Binder design against RNA 2',3'-cyclic phosphodiesterase

The target is RNA 2',3'-cyclic phosphodiesterase from the Parcubacteria group: MLHRLFFAINIPDDIRTELVKYQEKWRRYPVRWTKPENLHFTALFLGNVDDEQLIILRQKARGMLNSFRPFALKLTEITLGPPQGLANMVWATAVADPEPAAADLSDALFQIARAAKIAPPNETRPLQLHLTLGRAKGPHLKGVPIAATLEAAFAVDCVDLMESTLREDGPRYRVVASYNLYENIRTRRCG

The starting minibinder is: MKLTPRELRRLLKRYFRRMARRYGGDDLAALLLEAEDDAYTDAEVEEVFSDPEYRNAILDALR

In silico complex, binder last:
Amino acid sequence: MLHRLFFAINIPDDIRTELVKYQEKWRRYPVRWTKPENLHFTALFLGNVDDEQLIILRQKARGMLNSFRPFALKLTEITLGPPQGLANMVWATAVADPEPAAADLSDALFQIARAAKIAPPNETRPLQLHLTLGRAKGPHLKGVPIAATLEAAFAVDCVDLMESTLREDGPRYRVVASYNLYENIRTRRCG
Amino acid sequence: MKLTPRELRRLLKRYFRRMARRYGGDDLAALLLEAEDDAYTDAEVEEVFSDPEYRNAILDALR
Repeated sequence: MLHRLFFAINIPDDIRTELVKYQEKWRRYPVRWTKPENLHFTALFLGNVDDEQLIILRQKARGMLNSFRPFALKLTEITLGPPQGLANMVWATAVADPEPAAADLSDALFQIARAAKIAPPNETRPLQLHLTLGRAKGPHLKGVPIAATLEAAFAVDCVDLMESTLREDGPRYRVVASYNLYENIRTRRCG
Repeated sequence: MKLTPRELRRLLKRYFRRMARRYGGDDLAALLLEAEDDAYTDAEVEEVFSDPEYRNAILDALR
């Protein structure tokens, strides 16, 4: 059985509440807004993963992520994305603190995926860390005045393994597994 | 007639594949899968390529 999987950084409730205010502010624009419970940052997209690969992936992730130090994400802006492209998405962008931490997490996740014989299709150091707030109902959002500055931040101390299933009303996500960063006797749990 | 809707879909698939590789994310991967399933109508594909700014952005991303 094939699973469409990705590793995600899910956002805390206070960040979700703040982002939902912008979705409500712009509710009349021609955007299919992401359900609030689905708001996340992608740490690494895996593609299609079979059941044997998934077993190994979960074992390796548990063993390797418990030594990864937590870091912060600082939200920077809401804008149309991708840059210099179709402008067919609404993104909330972020930077990590310290700056390499999100890319270093993606590199660690890439090594875990390779140990499970998965070849992730994407770069581990993306040009822009982003969360999707919505997608254009049509081909693009050109001329729609969607922009904001963000000054919120949150701690990243948990990484979730997510499954994505396409439905008639958009993607459905479920948490397959959760991994506390820097987990030892005293690390807190995801959730 | 220069490019058919089928040829335009092929360019759009290449564009989404490049963007998904460059920016990551399950959002761009989903758009690539939709393009691979030919979910776009001929009119939708032609509309994307009718705007010079977006056409040039797509072509520049593929260079």

All structures and binding effects described here are computed predictions, not measurements.

1. Q: Does predicted binding survive D27E intact? A: No, it weakens. The binder's Asp27, in helix 2, touches the target's Met89 and hydrogen-bonds to Trp91, His130 and Thr132. Glutamate keeps the charge but reaches farther, which may disturb these bonds. The variant's pose is too uncertain to tell.

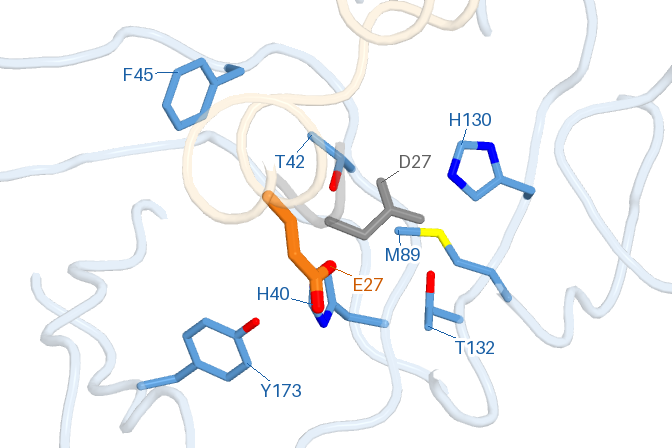
D27E overlaid on the earlier pose near target His130 and Thr132, with the old side chain gray, the new one orange and target residues blue. Only one of the repeated predictions is pictured each time, with dashes for its possible hydrogen bonds; a bond that most other predictions lack is treated as absent in the text.

2. Q: After D26L, does predicted binding go down? A: Yes, sharply. The binder's Asp26, in helix 2, lies against the target's Phe6 and Phe45 and hydrogen-bonds to His40, Thr42 and Tyr173. Leucine's side chain cannot hydrogen-bond, which probably explains the loss, though no reliable pose emerges.

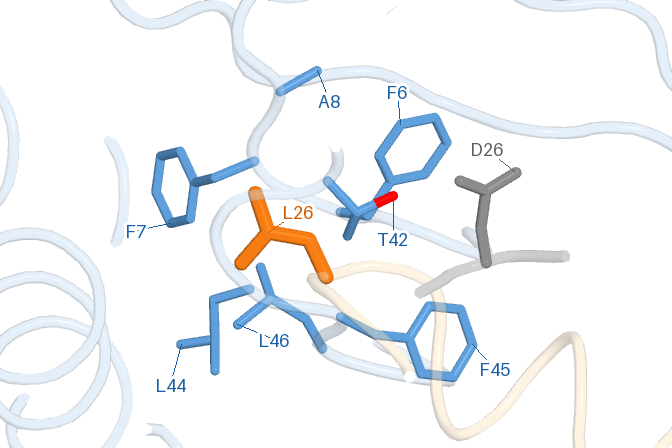
D26L overlaid on the earlier pose near target Phe6, Thr42 and Phe45.

3. Q: What does A30D do to predicted affinity? A: It raises it. The binder's Ala30, in helix 2, only grazes the target's Arg135, whereas Asp30 forms a salt bridge with Arg4. Pairing with this positive charge likely supplies the gain. This design becomes the incumbent, the best so far and the basis for further mutations.

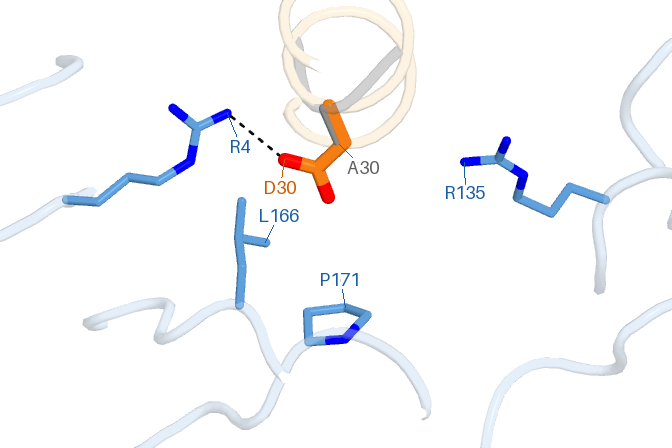
A30D beside target Arg4 and Arg135.

4. Q: Would I regret ordering G25N? A: Probably, since predicted binding gets worse. The binder's Gly25, in the loop before helix 2, hardly meets the target, and asparagine only brushes the target's Thr42, Trp91, His130 and Thr132. Nearby, binder residues 20 to 22 lose backbone hydrogen bonds to the target's Asn122 and Leu127, suggesting that the turn needs glycine's flexibility or small size.

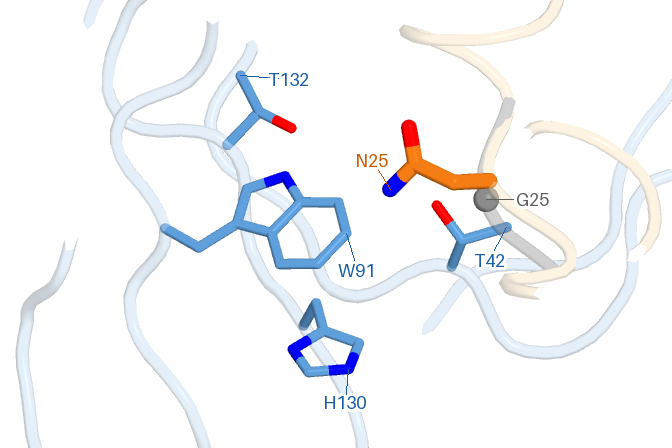
G25N beside target Thr42, Trp91, His130 and Thr132.

5. Q: Is D27K predicted to be better, worse or a tie? A: Much worse. Lysine puts a long, positive side chain where the binder's Asp27 hydrogen-bonds to the target's Trp91, His130 and Thr132. Both length and charge may be unsuitable, but there is no dependable pose to inspect.

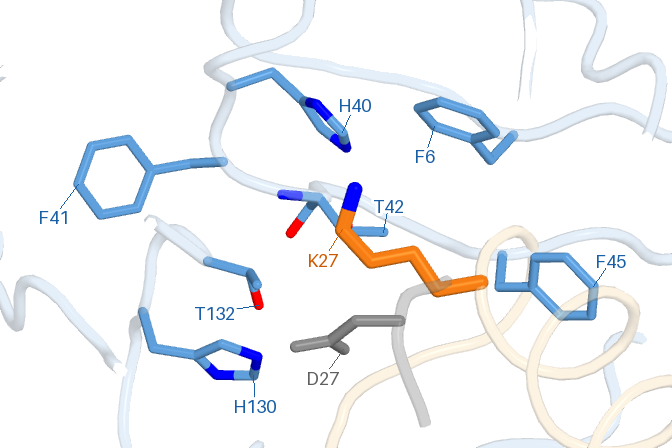
D27K overlaid on the earlier pose near target His40, His130 and Thr132.

6. Q: Does modelled binding survive D27Y intact? A: No, it weakens greatly. The binder's Tyr27 gives up aspartate's hydrogen bonds and rests against the target's Pro82, Pro83 and Trp91. The binder shifts, and helix 1 loses backbone bonds to the target's Asn122, Glu123 and Leu127. The ring seems too bulky for the original site.

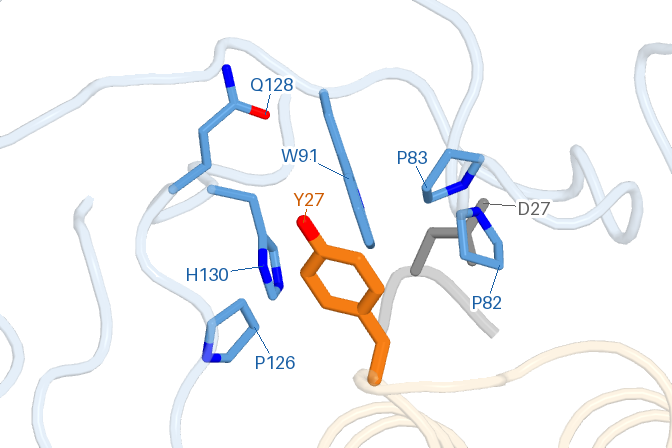
D27Y near target Pro82, Pro83 and Trp91, with the old binder overlaid on the new pose.

7. Q: After F16A, does predicted binding fall? A: Yes, steeply. The binder's Phe16, in helix 1, leans on the target's Leu86, while alanine makes no lasting contact. Binder contacts with the target's Asn122 and Met89 also disappear, so the large side chain may help position the surrounding helices.

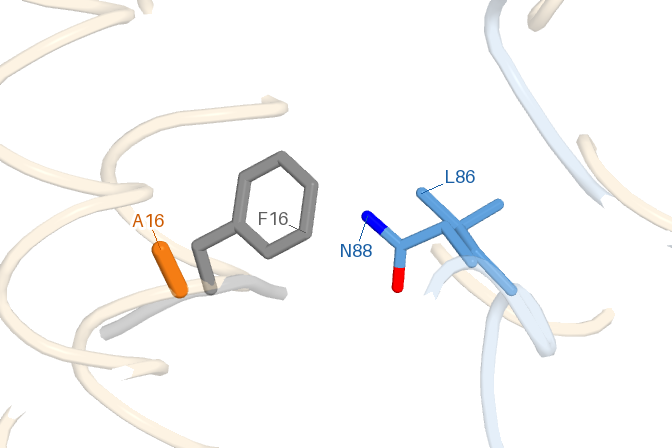
F16A beside target Leu86 and Asn88.

8. Q: What does F16M+R21K+E44D do to computed affinity? A: It lowers it. The binder's Met16 only skims the target's Leu86 and Asn88. Lys21, at the end of helix 1, lacks Arg21's backbone bonds to the target's Asn122 and Glu123. Asp44, in helix 3, gains contact with the target's Pro139. No mutation can be blamed individually.

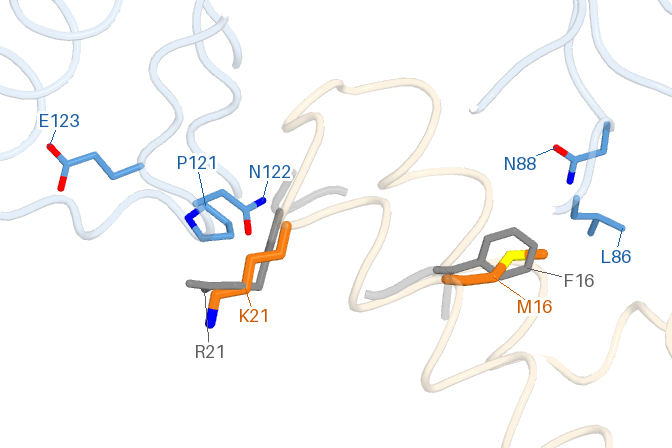
R21K and F16M with target Leu86, Asn88, Asn122 and Glu123.

9. Q: Is A29W something I'd regret ordering? A: No, it improves predicted binding. The binder's Ala29, in helix 2, touches the target's Phe45. Tryptophan keeps that contact, reaches Pro121 and hydrogen-bonds to Asn122. Its longer reach seems to outweigh the loss of helix 1 backbone bonds to Asn122. This is the new incumbent.

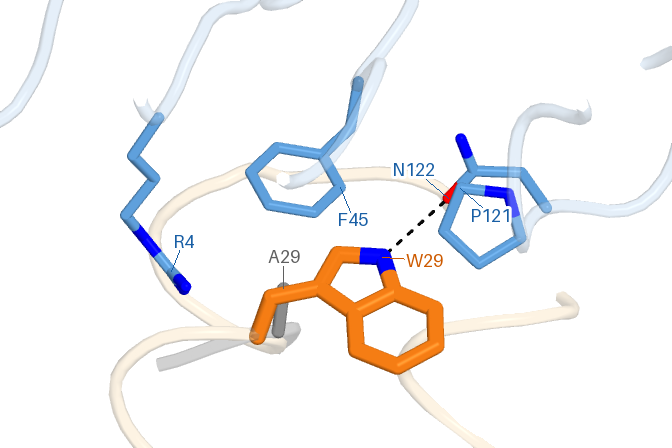
A29W beside target Phe45, Pro121 and Asn122.

10. Q: On this incumbent, is D27E predicted to be better, worse or a tie? A: About a tie. The binder's Asp27 now touches the target's Met89 and hydrogen-bonds to Thr132, while glutamate merely rests against Thr132. Aspartate has fewer bonds to lose than in design 1, which may explain the milder result. Asp27 stays.

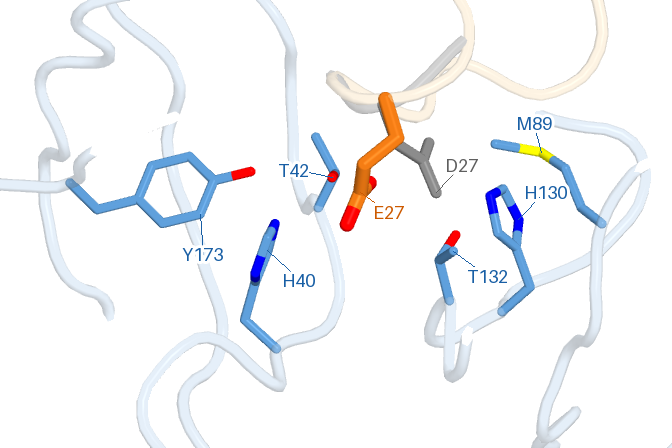
D27E beside target Met89, His130 and Thr132.

11. Q: Does predicted binding survive A20Q intact? A: No, it weakens severely. The binder's Ala20, in helix 1, grazes the target's Asn122, and glutamine hydrogen-bonds to it. However, the binder's Arg21, Asp26 and Trp29 lose hydrogen bonds to the target's Pro121, Thr42 and Asn122, respectively. The longer side chain probably crowds its neighbors.

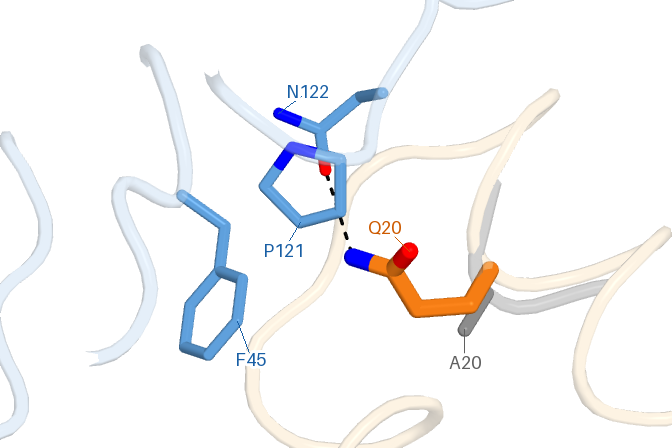
A20Q beside target Phe45, Pro121 and Asn122.

12. Q: After E34M, does modelled binding go down? A: Yes, it does. The binder's Glu34, in helix 2, forms a salt bridge with the target's Arg135. Uncharged methionine makes only glancing contact with Arg135 and Leu166, apparently too little to replace the charge pair.

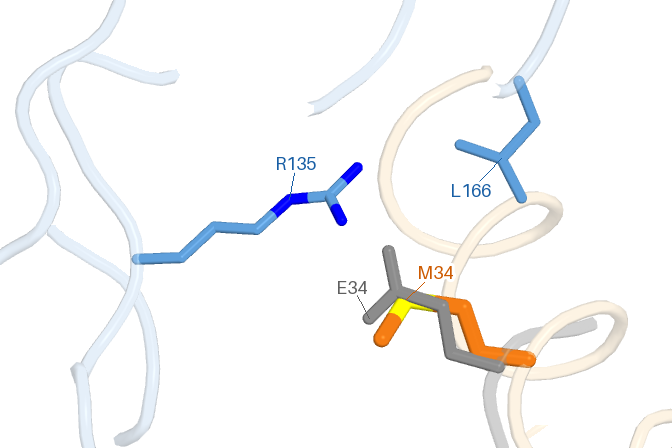
E34M beside target Arg135 and Leu166.

13. Q: What does Y54N do to predicted affinity? A: It leaves it about unchanged. The binder's Tyr54, in helix 4, touches the target's Gly85, Leu86, His140 and Lys142 and hydrogen-bonds to the Leu86 backbone. Asparagine retains contact with Leu86 and hydrogen-bonds to Lys142, so the ring appears dispensable. The incumbent stands.

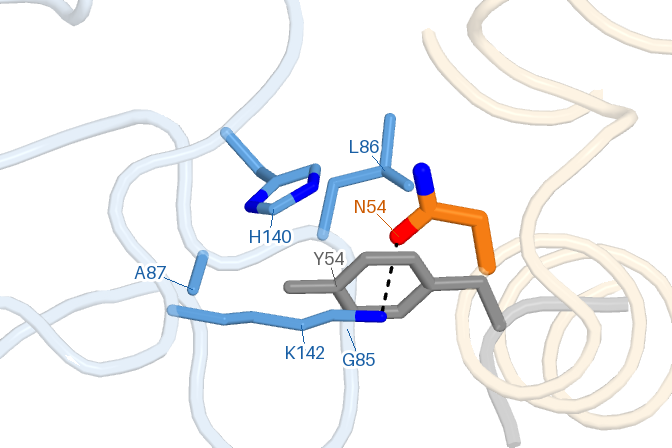
Y54N beside target Leu86, His140 and Lys142.

14. Q: Would I regret ordering Y54Q? A: No, predicted binding improves. The binder's Gln54 keeps tyrosine's contacts with the target's Leu86, His140 and Lys142, and hydrogen-bonds to the backbone of Ala87 instead of Leu86. Being longer than asparagine may let it span these loops while placing its amide well. It becomes the incumbent.

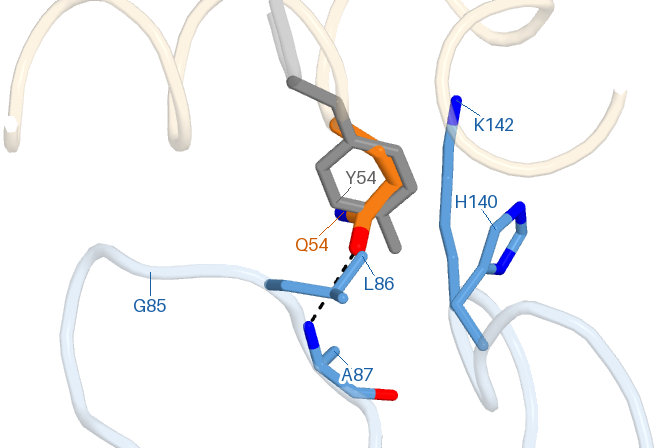
Y54Q beside target Leu86, Ala87, His140 and Lys142.

15. Q: Is F16Y+L28F+W29E predicted to be better, worse or a tie? A: Better. The binder's Phe16 now only brushes the target's Leu86 and Asn88, whereas Tyr16 hydrogen-bonds to Asn88. In helix 2, Phe28 adds the target's Pro82 to leucine's contacts with Met89 and Trp91. Glu29 gives up the target's Pro121, keeps Phe45, hydrogen-bonds to Asn122 and makes a backbone bond with Arg4. Helix 1 also regains backbone bonds to Asn122. The mutations are kept together, and their separate contributions are unknown.

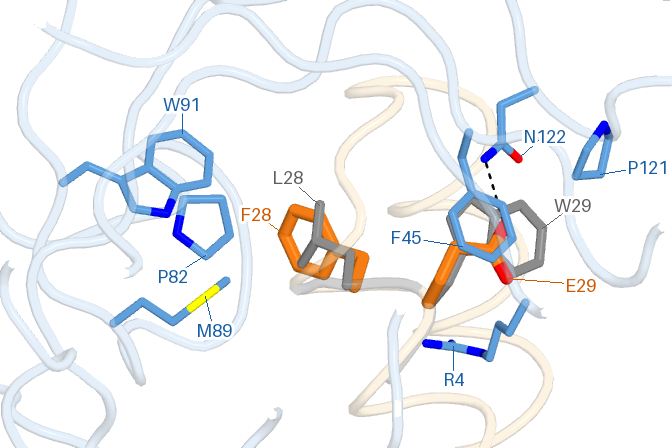
W29E and L28F with target Arg4, Phe45, Pro82, Met89, Trp91 and Asn122.

The best design overall is design 15, carrying F16Y+L28F+A29E+A30D+Y54Q relative to the start. It has a confidently modelled interface and is predicted to bind far better than the starting binder.

Its sequence is: MKLTPRELRRLLKRYYRRMARRYGGDDFEDLLLEAEDDAYTDAEVEEVFSDPEQRNAILDALR

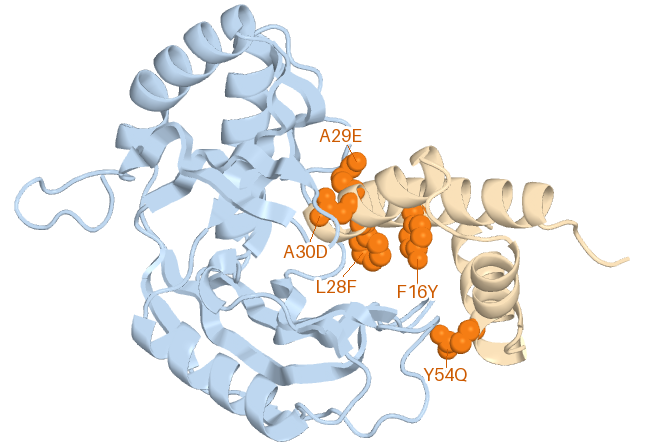
The final complex, with the target pale blue, the binder pale orange and side chains that differ from the start as orange spheres.

Against this target, the predictions favor an acidic helix 2. The binder's Asp26 engages the target's His40, Thr42 and Tyr173, and Asp27 engages His130 and Thr132. Binder Asp30 and Glu34 pair with target Arg4 and Arg135. Binder position 29 does well with tryptophan or, alongside other mutations, glutamate, both reaching from the target's Phe45 to Asn122.

Around this core, the predictions favor an aromatic residue at binder position 16 near target Leu86 and Asn88, a hydrophobic one at 28 against target Met89 and Trp91, and glutamine at 54 by the target's Ala87 backbone. Binder positions 20 and 25 seem best kept small. The changes to avoid are hydrophobic replacements at 26 or 34, a positive or bulky residue at 27, and alanine at 16. Even a new hydrogen bond, like that of the binder's Gln20, can come with much weaker predicted binding when neighboring bonds are lost.